How does a small protein grip a surface that is both charged and oily? This site, on the Impact N-terminal domain-containing protein from Mycoplasmatota, mixes positively charged lysines and arginines with hydrophobic side chains and glycine-containing loops. A binder has to pay for the water it displaces from each.

The target sequence is: MLVIIYNNFYYNKTMATLEIKKSKFISYKFNIKSKDDVKLLKEQLKNQHQKARHIVYAYLVIENGVQSGGMSYDGEPSGTAGKPLYFLLERNKLNNCVLFVVRYFGGIKLGASKLIRAYSKVANDEIKSSNQ

The starting design, an 87-residue helical minibinder, is: ETVEELQNKLARAFNRLMDEQGVDNEGEYELTELLIEVLDKVDEGAPQEAYQEAAQRLKDKLEEEVEGYSEEVEEVLEQLEDKVYNQ

Predicted complex (target, then binder):
């Protein structure tokens, strides 16, 4: 597992990846202190992945004892991308954390069945590897 | 309809139901995991009995979590089973 420090954020270099019908999914997990960190990290990932079709995320933070969270679909259908990431954060009780999944389109449209499974699989694999 | 088209039809019917019924996050997470089990049994070529067990777990949980649960998901589960195992 390779670790990269990026603008004072910490994440795994060997992020989880998945390829289905030439679409590539890359997941990242970052520790965060606030919602503002998510915006900054998304901008940095967008610069790093300028040709990606979608950058989807979900996060949970505790600020002043109050838990809050959010998600983005970034043009993916609702229920196929952001919700699976958010559910994984809640299920694993991962607070002060954001999951991103970067998707490159491979030329073949994926249906809802494969999208749900791809986002769920790659995000879960990232959670497992980052907890090493 | 192909197996893949029926799998997508199932996932779309499921997503529509989740959006319409306001299931809480824990309930929707568990239902999503059960949906994924059904879809995976098809892709891995599981025996029909394993498909039926996964499908039944999904249906049972839908009846528990979703007030006014419609027949659409059940109908697609049957169509998918017939396509995979009775062709």
């Amino acid at each position: 597992m390779l670790v990269i420090i990026y603008n004072n954020f910490y994440y795994n270099k060997t992020m989880a990846t998945l390829e289905i019908k030439k679409s590539k999914f890359i997941s990242y997990k970052f520790n965060i202190k606030s919602k503002d960190d998510v915006k900054l990290l998304k901008e940095q990932l967008k610069n790093q992945h300028q040709k990606a079709r979608h950058i989807v995320y979900a996060y949970l933070v505790i600020e002043n004892g109050v838990q809050s969270g959010g998600m983005s679909y970034d043009g993916e259908p609702s229920g196929t991308a952001g919700k699976p990431l958010y559910f994984l954060l809640e299920r694993n009780k991962l607070n002060n954390c954001v999951l991103f999944v970067v998707r490159y389109f491979g030329g073949i449209k994926l249906g809802a069945s494969k999208l749900i499974r791809a986002y769920s699989k790659v995000a879960n694999d990232e959670i497992k590897s980052s907890n090493q | 309809e192909t197996v893949e088209e029926l799998q997508n039809k199932l996932a779309r019917a499921f997503n529509r139901l989740m959006d319409e019924q306001g299931v809480d996050n824990e309930g929707e997470y568990e239902l999503t995991e059960l949906l994924i089990e059904v879809l995976d049994k098809v892709d891995e070529g599981a025996p029909q009995e394993a498909y039926q067990e996964a499908a039944q777990r999904l249906k049972d949980k839908l009846e528990e979590e979703v007030e006014g649960y419609s027949e659409e998901v059940e109908e697609v589960l049957e169509q998918l089973e017939d396509k995979v195992y009775n062709q």

All structures and binding changes here are computational predictions, unconfirmed by measurement. Each trial makes substitutions in the current lead, the best binder so far.

## Trial 1: Glu4Leu

The binder's Glu4, in helix 1, forms a salt bridge with the target's Lys21. Suppose Glu4Leu is introduced: what happens to binding? It probably weakens, so the starting design stays. The variant has no reliable modelled pose, but leucine cannot pair with a charge, which may explain the decline.

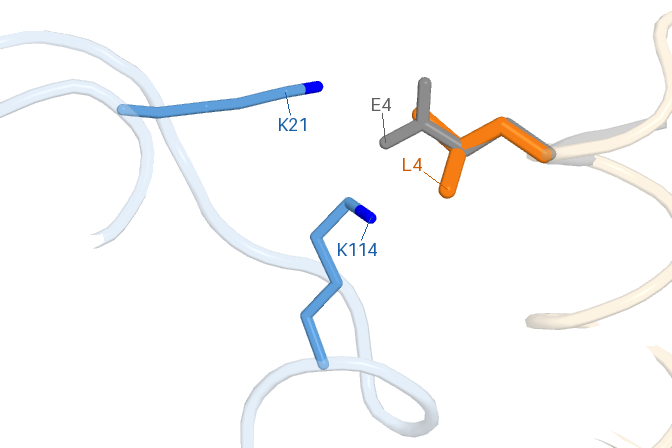
Glu4Leu overlaid on the earlier pose near Lys21 and Lys114, with the old side chain gray, the new one orange and target residues blue. Only one of the repeated predictions is pictured each time, with dashes for its possible hydrogen bonds; a bond that most other predictions lack is treated as absent in the text.

## Trial 2: Tyr29Phe/Asp43Asn

In helix 2, Tyr29 rests against the target's Phe87 and Arg91, while Asp43 pairs with its Arg117. How does Tyr29Phe/Asp43Asn compare with the current lead? It probably underperforms and is dropped. Its placement is uncertain, and either the missing hydroxyl or the missing charge could be responsible.

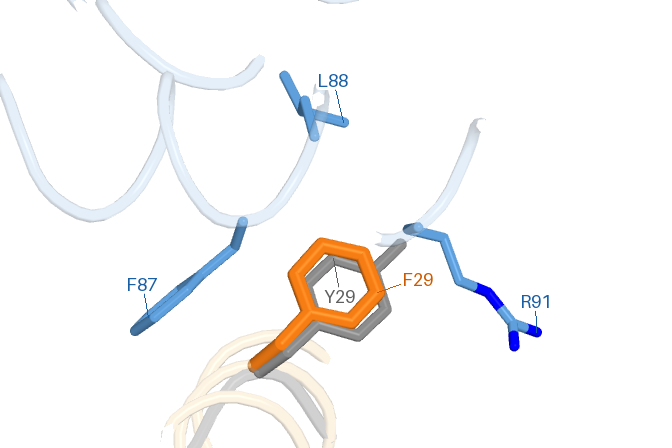
Tyr29Phe overlaid on the earlier pose, beside the target's Phe87, Leu88 and Arg91.

## Trial 3: Glu28Arg/Leu35Ala

Also in helix 2, Glu28 pairs with the target's Lys83 and lies against its Phe87, while Leu35 grazes its Ile116. True or false: Glu28Arg/Leu35Ala changes binding very little? False; predicted binding deteriorates, and the pair is discarded. No dependable pose emerges. Arginine may repel Lys83, though shrinking Leu35 could also cost packing.

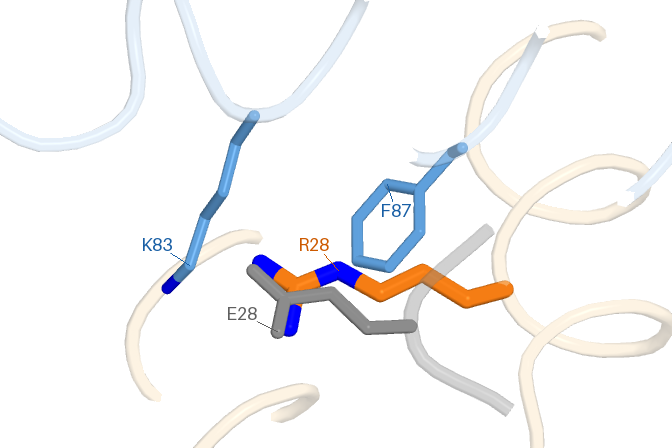
Glu28Arg with the target's Lys83 and Phe87.

## Trial 4: Glu30Asp

Glu30, in helix 2, has no lasting contact with the target. Does Glu30Asp loosen the binder's hold? No, the predicted hold is about the same, and the current lead stays. Asp30 gains a salt bridge with the target's Arg91, but an exposed ion pair may barely repay the cost of shedding water.

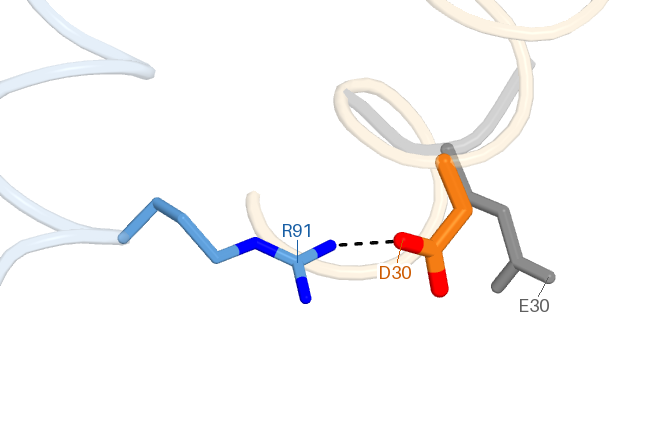
Glu30Asp with the target's Arg91.

## Trial 5: Glu4Gln

Suppose Glu4, the partner of the target's Lys21, undergoes the substitution Glu4Gln. What becomes of binding? It probably weakens, and Glu4 stays. The pose is unresolved, but glutamine keeps roughly the same shape and remains polar, which points to the negative charge as the useful feature.

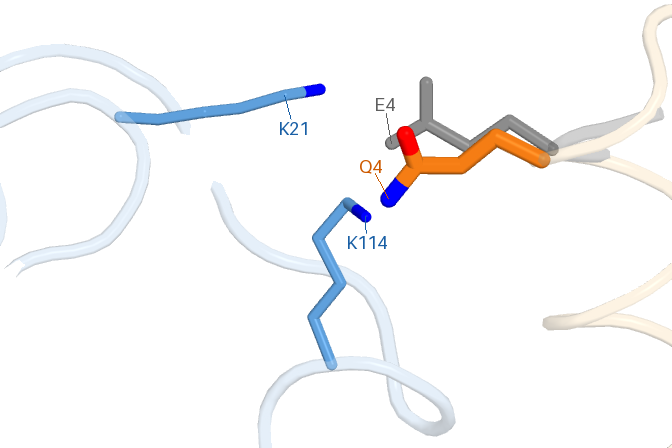
Glu4Gln overlaid on the earlier pose, near the target's Lys21 and Lys114.

## Trial 6: Asn15Leu

Asn15, in helix 1, only brushes the target's Ser78, Gly79, Thr80 and Ile116. How does Asn15Leu measure up? It is predicted to outperform the starting design by a wide margin and becomes the current lead.

Leu15 packs against the target's Gly79 and Ile116. Glycine leaves room for a neighbor and isoleucine offers an oily surface, so leucine probably fills a space that the polar amide suits poorly. The gain comes even though the binder's Asp19 loses its salt bridge with the target's Lys83.

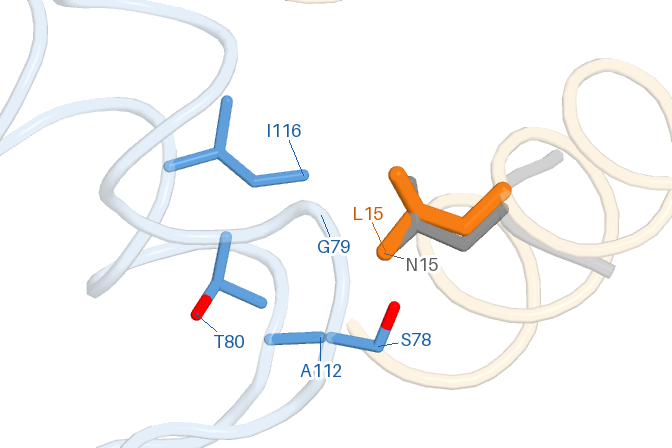
Asn15Leu among the target's Ser78, Gly79, Thr80, Ala112 and Ile116.

## Trial 7: Glu26Gln

Glu26, in helix 2, forms a salt bridge with the target's Arg91. True or false: Glu26Gln makes little difference to binding? True, as predicted, so the current lead stands. Gln26 has no stable target contact, but Arg91 now hydrogen-bonds to the binder's Tyr29 and pairs with its Glu33. These replacements plausibly cover the loss.

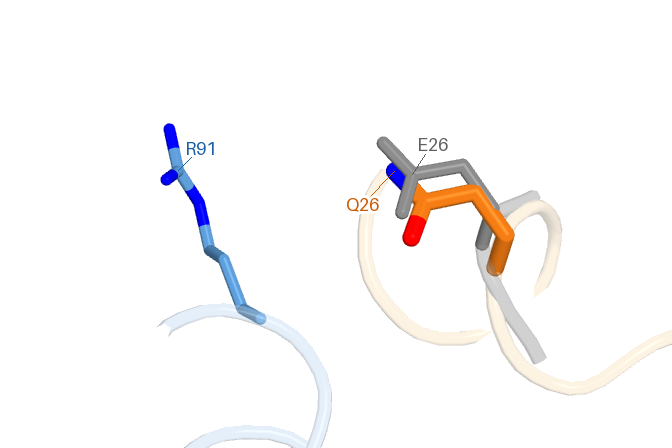
Glu26Gln with the target's Arg91.

## Trial 8: Glu4Ala

Glu4 still pairs with the target's Lys21. Does Glu4Ala reduce the binder's hold? Yes, the predicted hold is reduced, and the substitution is rejected. Ala4 makes no persistent contact with the target. Leucine, glutamine and alanine differ in size and polarity yet all fall short, so their shared lack of charge is the likely cause.

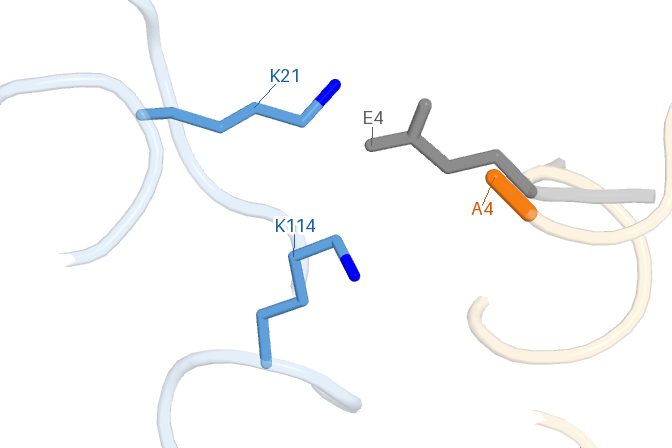
Glu4Ala near the target's Lys21 and Lys114.

## Trial 9: Ala11Val

Ala11, in helix 1, sits against the target's Ala112 and Ser113. If Ala11Val is introduced, what happens to binding? Probably little change, and alanine is retained. Val11 keeps those contacts and reaches the target's Ile116, but the binder's Leu15 and Ile36 stop packing against that residue. The extra bulk seems to redistribute contact without adding much.

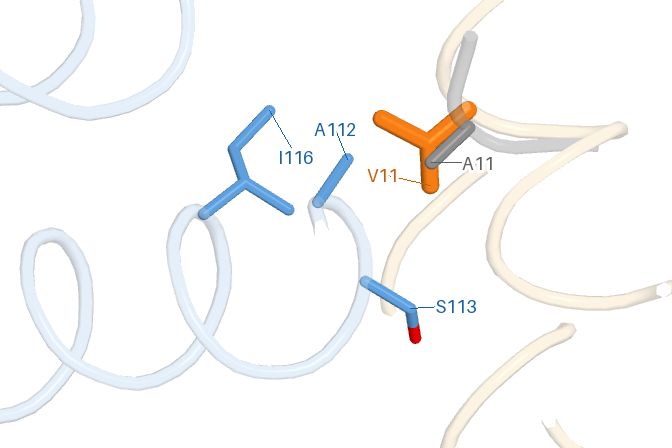
Ala11Val with the target's Ala112, Ser113 and Ile116.

## Trial 10: Leu15Lys

Leu15 nestles against the target's Gly79 and Ile116. How does Leu15Lys fare against the current lead? It is predicted to underperform badly and is discarded. No trustworthy pose is found. Lysine would probably have to bury a charge in a largely nonpolar spot, on a target face that is already positive.

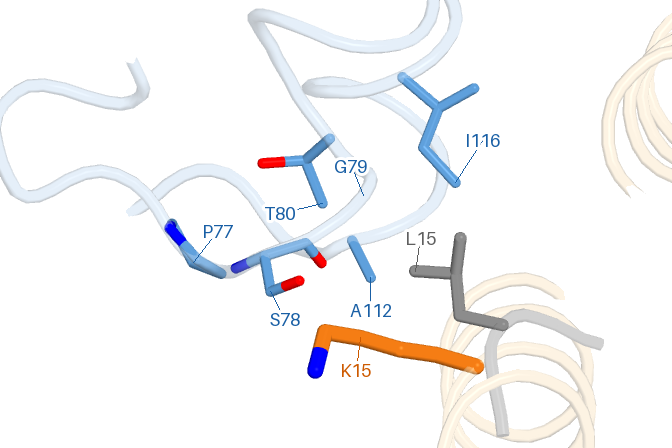
Leu15Lys near the target's Pro77, Ser78, Gly79, Thr80, Ala112 and Ile116.

## Trial 11: Asn8Ser

Asn8, in helix 1, lies against the target's Gly111 and hydrogen-bonds to the backbone of its Ala112 and Ser113. True or false: Asn8Ser leaves binding nearly unchanged? False; computed binding deteriorates, so Asn8 stays. Ser8 only skims those residues. Serine can form hydrogen bonds, but it is probably too short to make them here.

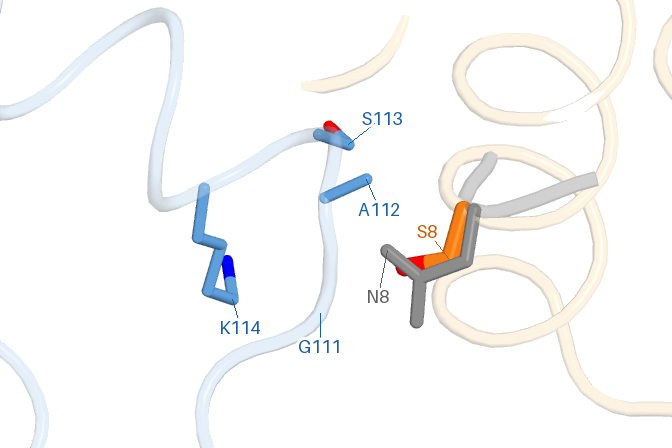
Asn8Ser beside the target's Gly111, Ala112, Ser113 and Lys114.

## Trial 12: Ile36Asp

Ile36, in helix 2, presses against the target's Ile116 and Arg117. Does Ile36Asp weaken the hold? Yes, the predicted hold is greatly reduced, and the variant is dropped. It has no convincing pose. An acid near arginine may look attractive, but aspartate probably gives up the hydrophobic surface needed to cover Ile116.

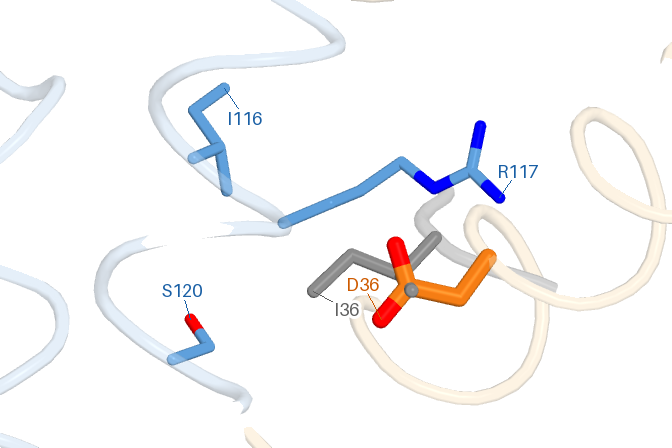
Ile36Asp with the target's Ile116, Arg117 and Ser120.

## Trial 13: Arg12Phe/Leu39Gln

Arg12, in helix 1, makes glancing contact with the target's Ala112. Leu39, in helix 2, packs against the target's Ser113 and Arg117, with a backbone hydrogen bond to the latter. Suppose Arg12Phe/Leu39Gln is introduced: how does binding respond? It probably weakens sharply, and neither substitution is kept. The pose is uncertain. Glutamine may spoil the packing at position 39, or phenylalanine may crowd position 12.

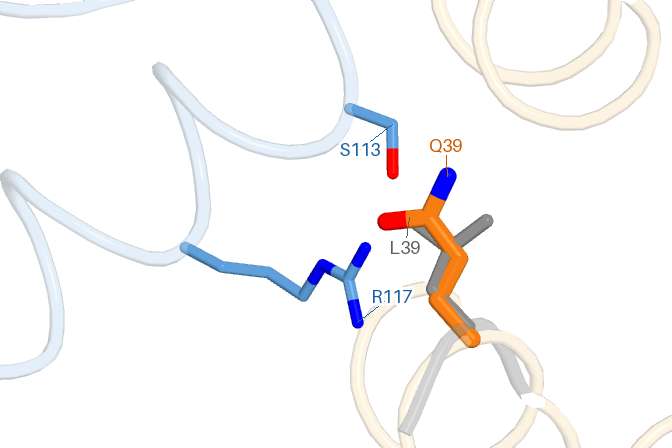
Leu39Gln overlaid on the earlier pose, beside the target's Ser113 and Arg117.

## Trial 14: Ile36Val

Ile36 lies against the target's Ile116 and Arg117. How does Ile36Val compare with the current lead? It is predicted to fall far behind, so isoleucine remains. Without a reliable pose, the size of the drop is hard to explain. Valine is hydrophobic and just one carbon smaller, so together with the aspartate result this suggests that reach and shape matter here.

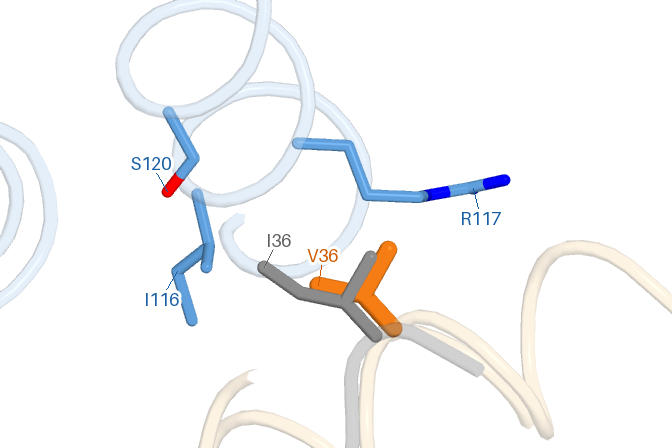
Ile36Val with the target's Ile116, Arg117 and Ser120.

## Trial 15: Tyr29Arg

Tyr29 leans on the target's Phe87 and Arg91. True or false: Tyr29Arg has little effect on binding? False; predicted binding improves, and this variant becomes the current lead.

Arg29 keeps both contacts, despite bringing its positive charge close to Arg91. The binder's Thr32 now packs against Phe87 while its Asn25 ceases to, and its Glu33 both touches and pairs with Arg91. Arginine's long chain and flat tip can lie against a ring, and the rearranged neighbors may outweigh the repulsion.

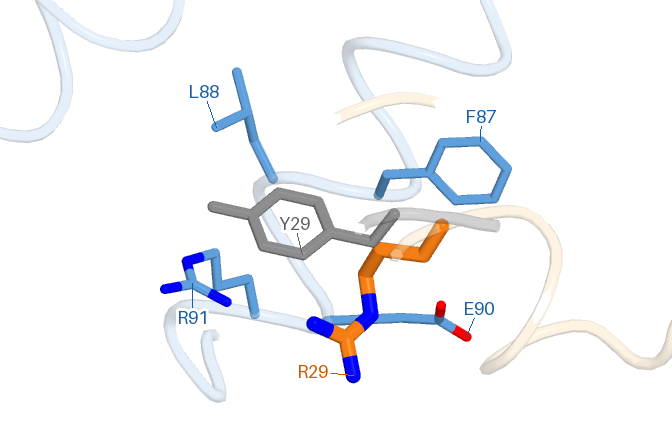
Tyr29Arg with the target's Phe87, Leu88, Glu90 and Arg91.

## Trial 16: Glu30Asp/Tyr69Asn

Neither Glu30 in helix 2 nor Tyr69 in a binder loop touches the target consistently. Does Glu30Asp/Tyr69Asn lessen the hold? No, the predicted hold becomes firmer, and both substitutions enter the current lead.

Asp30 forms a salt bridge with the target's Arg91, the binder's Glu33 keeps its own bridge there but loses its packing, and Asn69 stays out of contact. An acid might help more now that Arg29 is nearby. However, Glu30Asp alone made little difference in the starting design and Tyr69Asn is untested alone, so neither can take the credit.

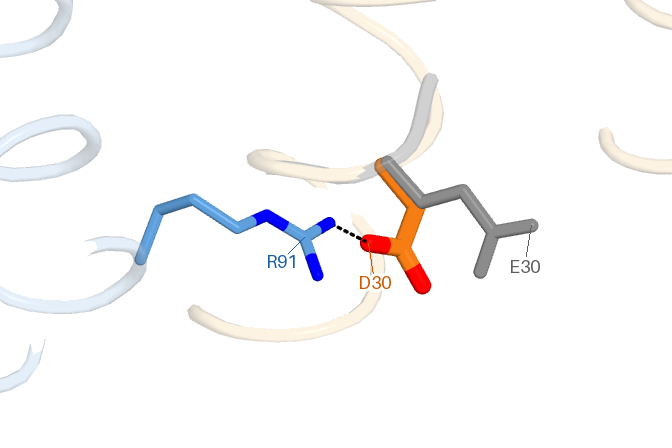
Glu30Asp with the target's Arg91.

## Trial 17: Glu37Asp/Gln56Glu

Glu37 in helix 2 and Gln56 in helix 3 both lack stable target contacts. If Glu37Asp/Gln56Glu is introduced, what happens to binding? Probably little change, and the pair is not adopted. Neither new residue engages the target, suggesting that extra negative charge does little without a partner.

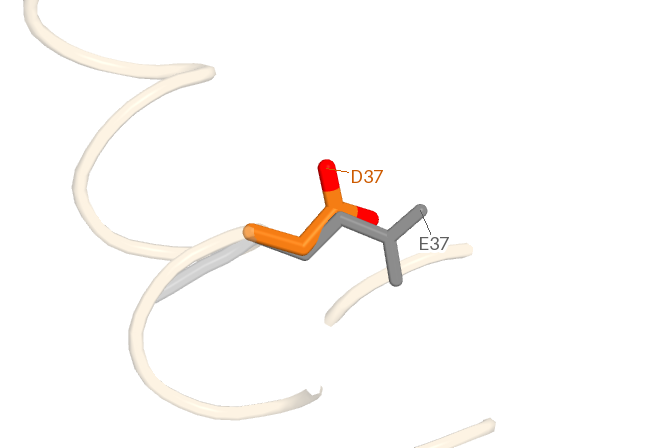
Glu37Asp, with no target residue close enough to be drawn.

## Trial 18: Leu15Ser

Leu15 covers the target's Gly79 and Ile116. How does Leu15Ser stand against the current lead? It is predicted to do far worse, and leucine stays. Ser15 just grazes Gly79 and no longer reaches Ile116. Since asparagine, lysine and serine all trail leucine, this position appears to need nonpolar bulk.

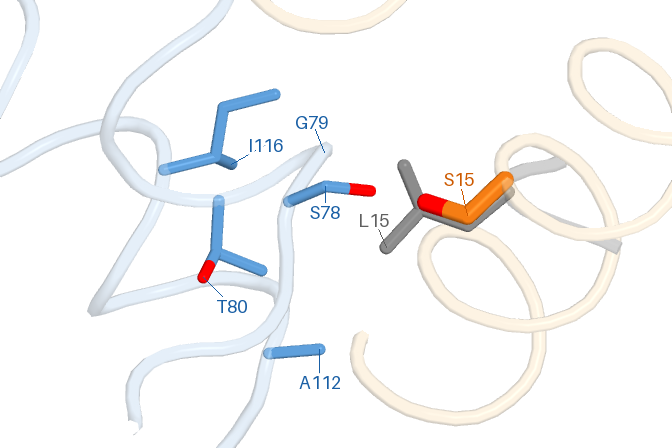
Leu15Ser among the target's Ser78, Gly79, Thr80, Ala112 and Ile116.

## Trial 19: Arg29Gln/Leu39His

Arg29 rests on the target's Phe87 and Arg91, and Leu39 on its Ser113 and Arg117. True or false: Arg29Gln/Leu39His hardly alters binding? False; predicted binding deteriorates greatly, and the pair is rejected.

Gln29 still touches Phe87 and hydrogen-bonds to the target's Glu90 and Arg91. His39 packs against Ser113 and Arg117 and hydrogen-bonds to Ser113. These contacts do not explain the drop. Perhaps the new bonds fail to repay the burial of polar groups, but either substitution could be at fault.

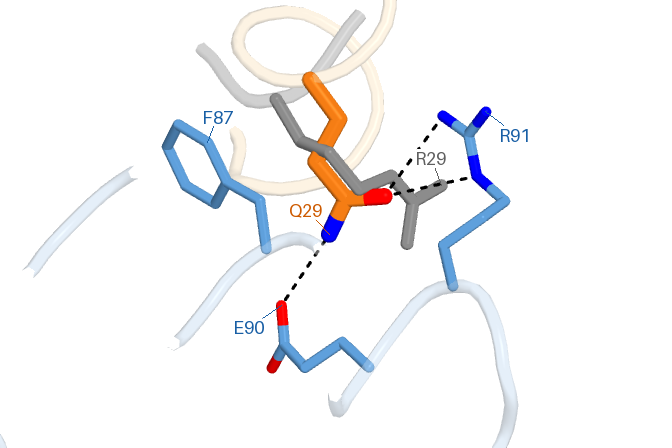
Arg29Gln with the target's Phe87, Glu90 and Arg91.

## What this target wants

The best design comes from trial 16 and carries Asn15Leu/Tyr29Arg/Glu30Asp/Tyr69Asn. It has a confidently modelled interface and is predicted to bind far better than the starting design.

Its sequence is: ETVEELQNKLARAFLRLMDEQGVDNEGERDLTELLIEVLDKVDEGAPQEAYQEAAQRLKDKLEEEVEGNSEEVEEVLEQLEDKVYNQ

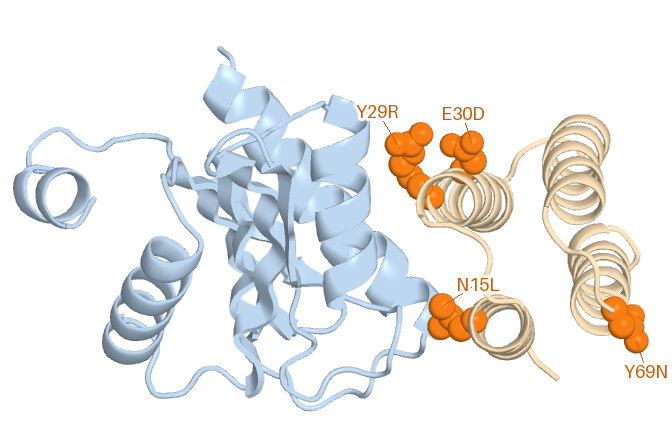
The final complex, with the target pale blue, the binder pale orange and the side chains that differ from the start as orange spheres.

The predictions favor a closely fitted hydrophobic center: the binder's Leu15 against the target's Gly79 and Ile116, and its Ile36 against the target's Ile116 and Arg117. Leu39 looks worth keeping beside them, although its replacements were only tried in pairs. Alanine suffices at binder position 11, while position 8 favors asparagine, long enough to hydrogen-bond to the target's backbone. At position 29, arginine is preferred to tyrosine against the target's Phe87 and Arg91.

Around this center, the models favor acids that meet the target's positive charges. The best supported is the binder's Glu4 with the target's Lys21. Likewise, Glu28 meets the target's Lys83, Asp30 and Glu33 its Arg91, and Asp40 and Asp43 its Arg117, with Asp43 also reaching its Lys114.

The predictions argue against neutralizing position 4, shortening position 8 or 36, and placing polar or charged side chains at 15 or 36. They also caution against taking a new salt bridge or hydrogen bond as a gain in itself, since the largest predicted improvement here comes from one well-placed leucine.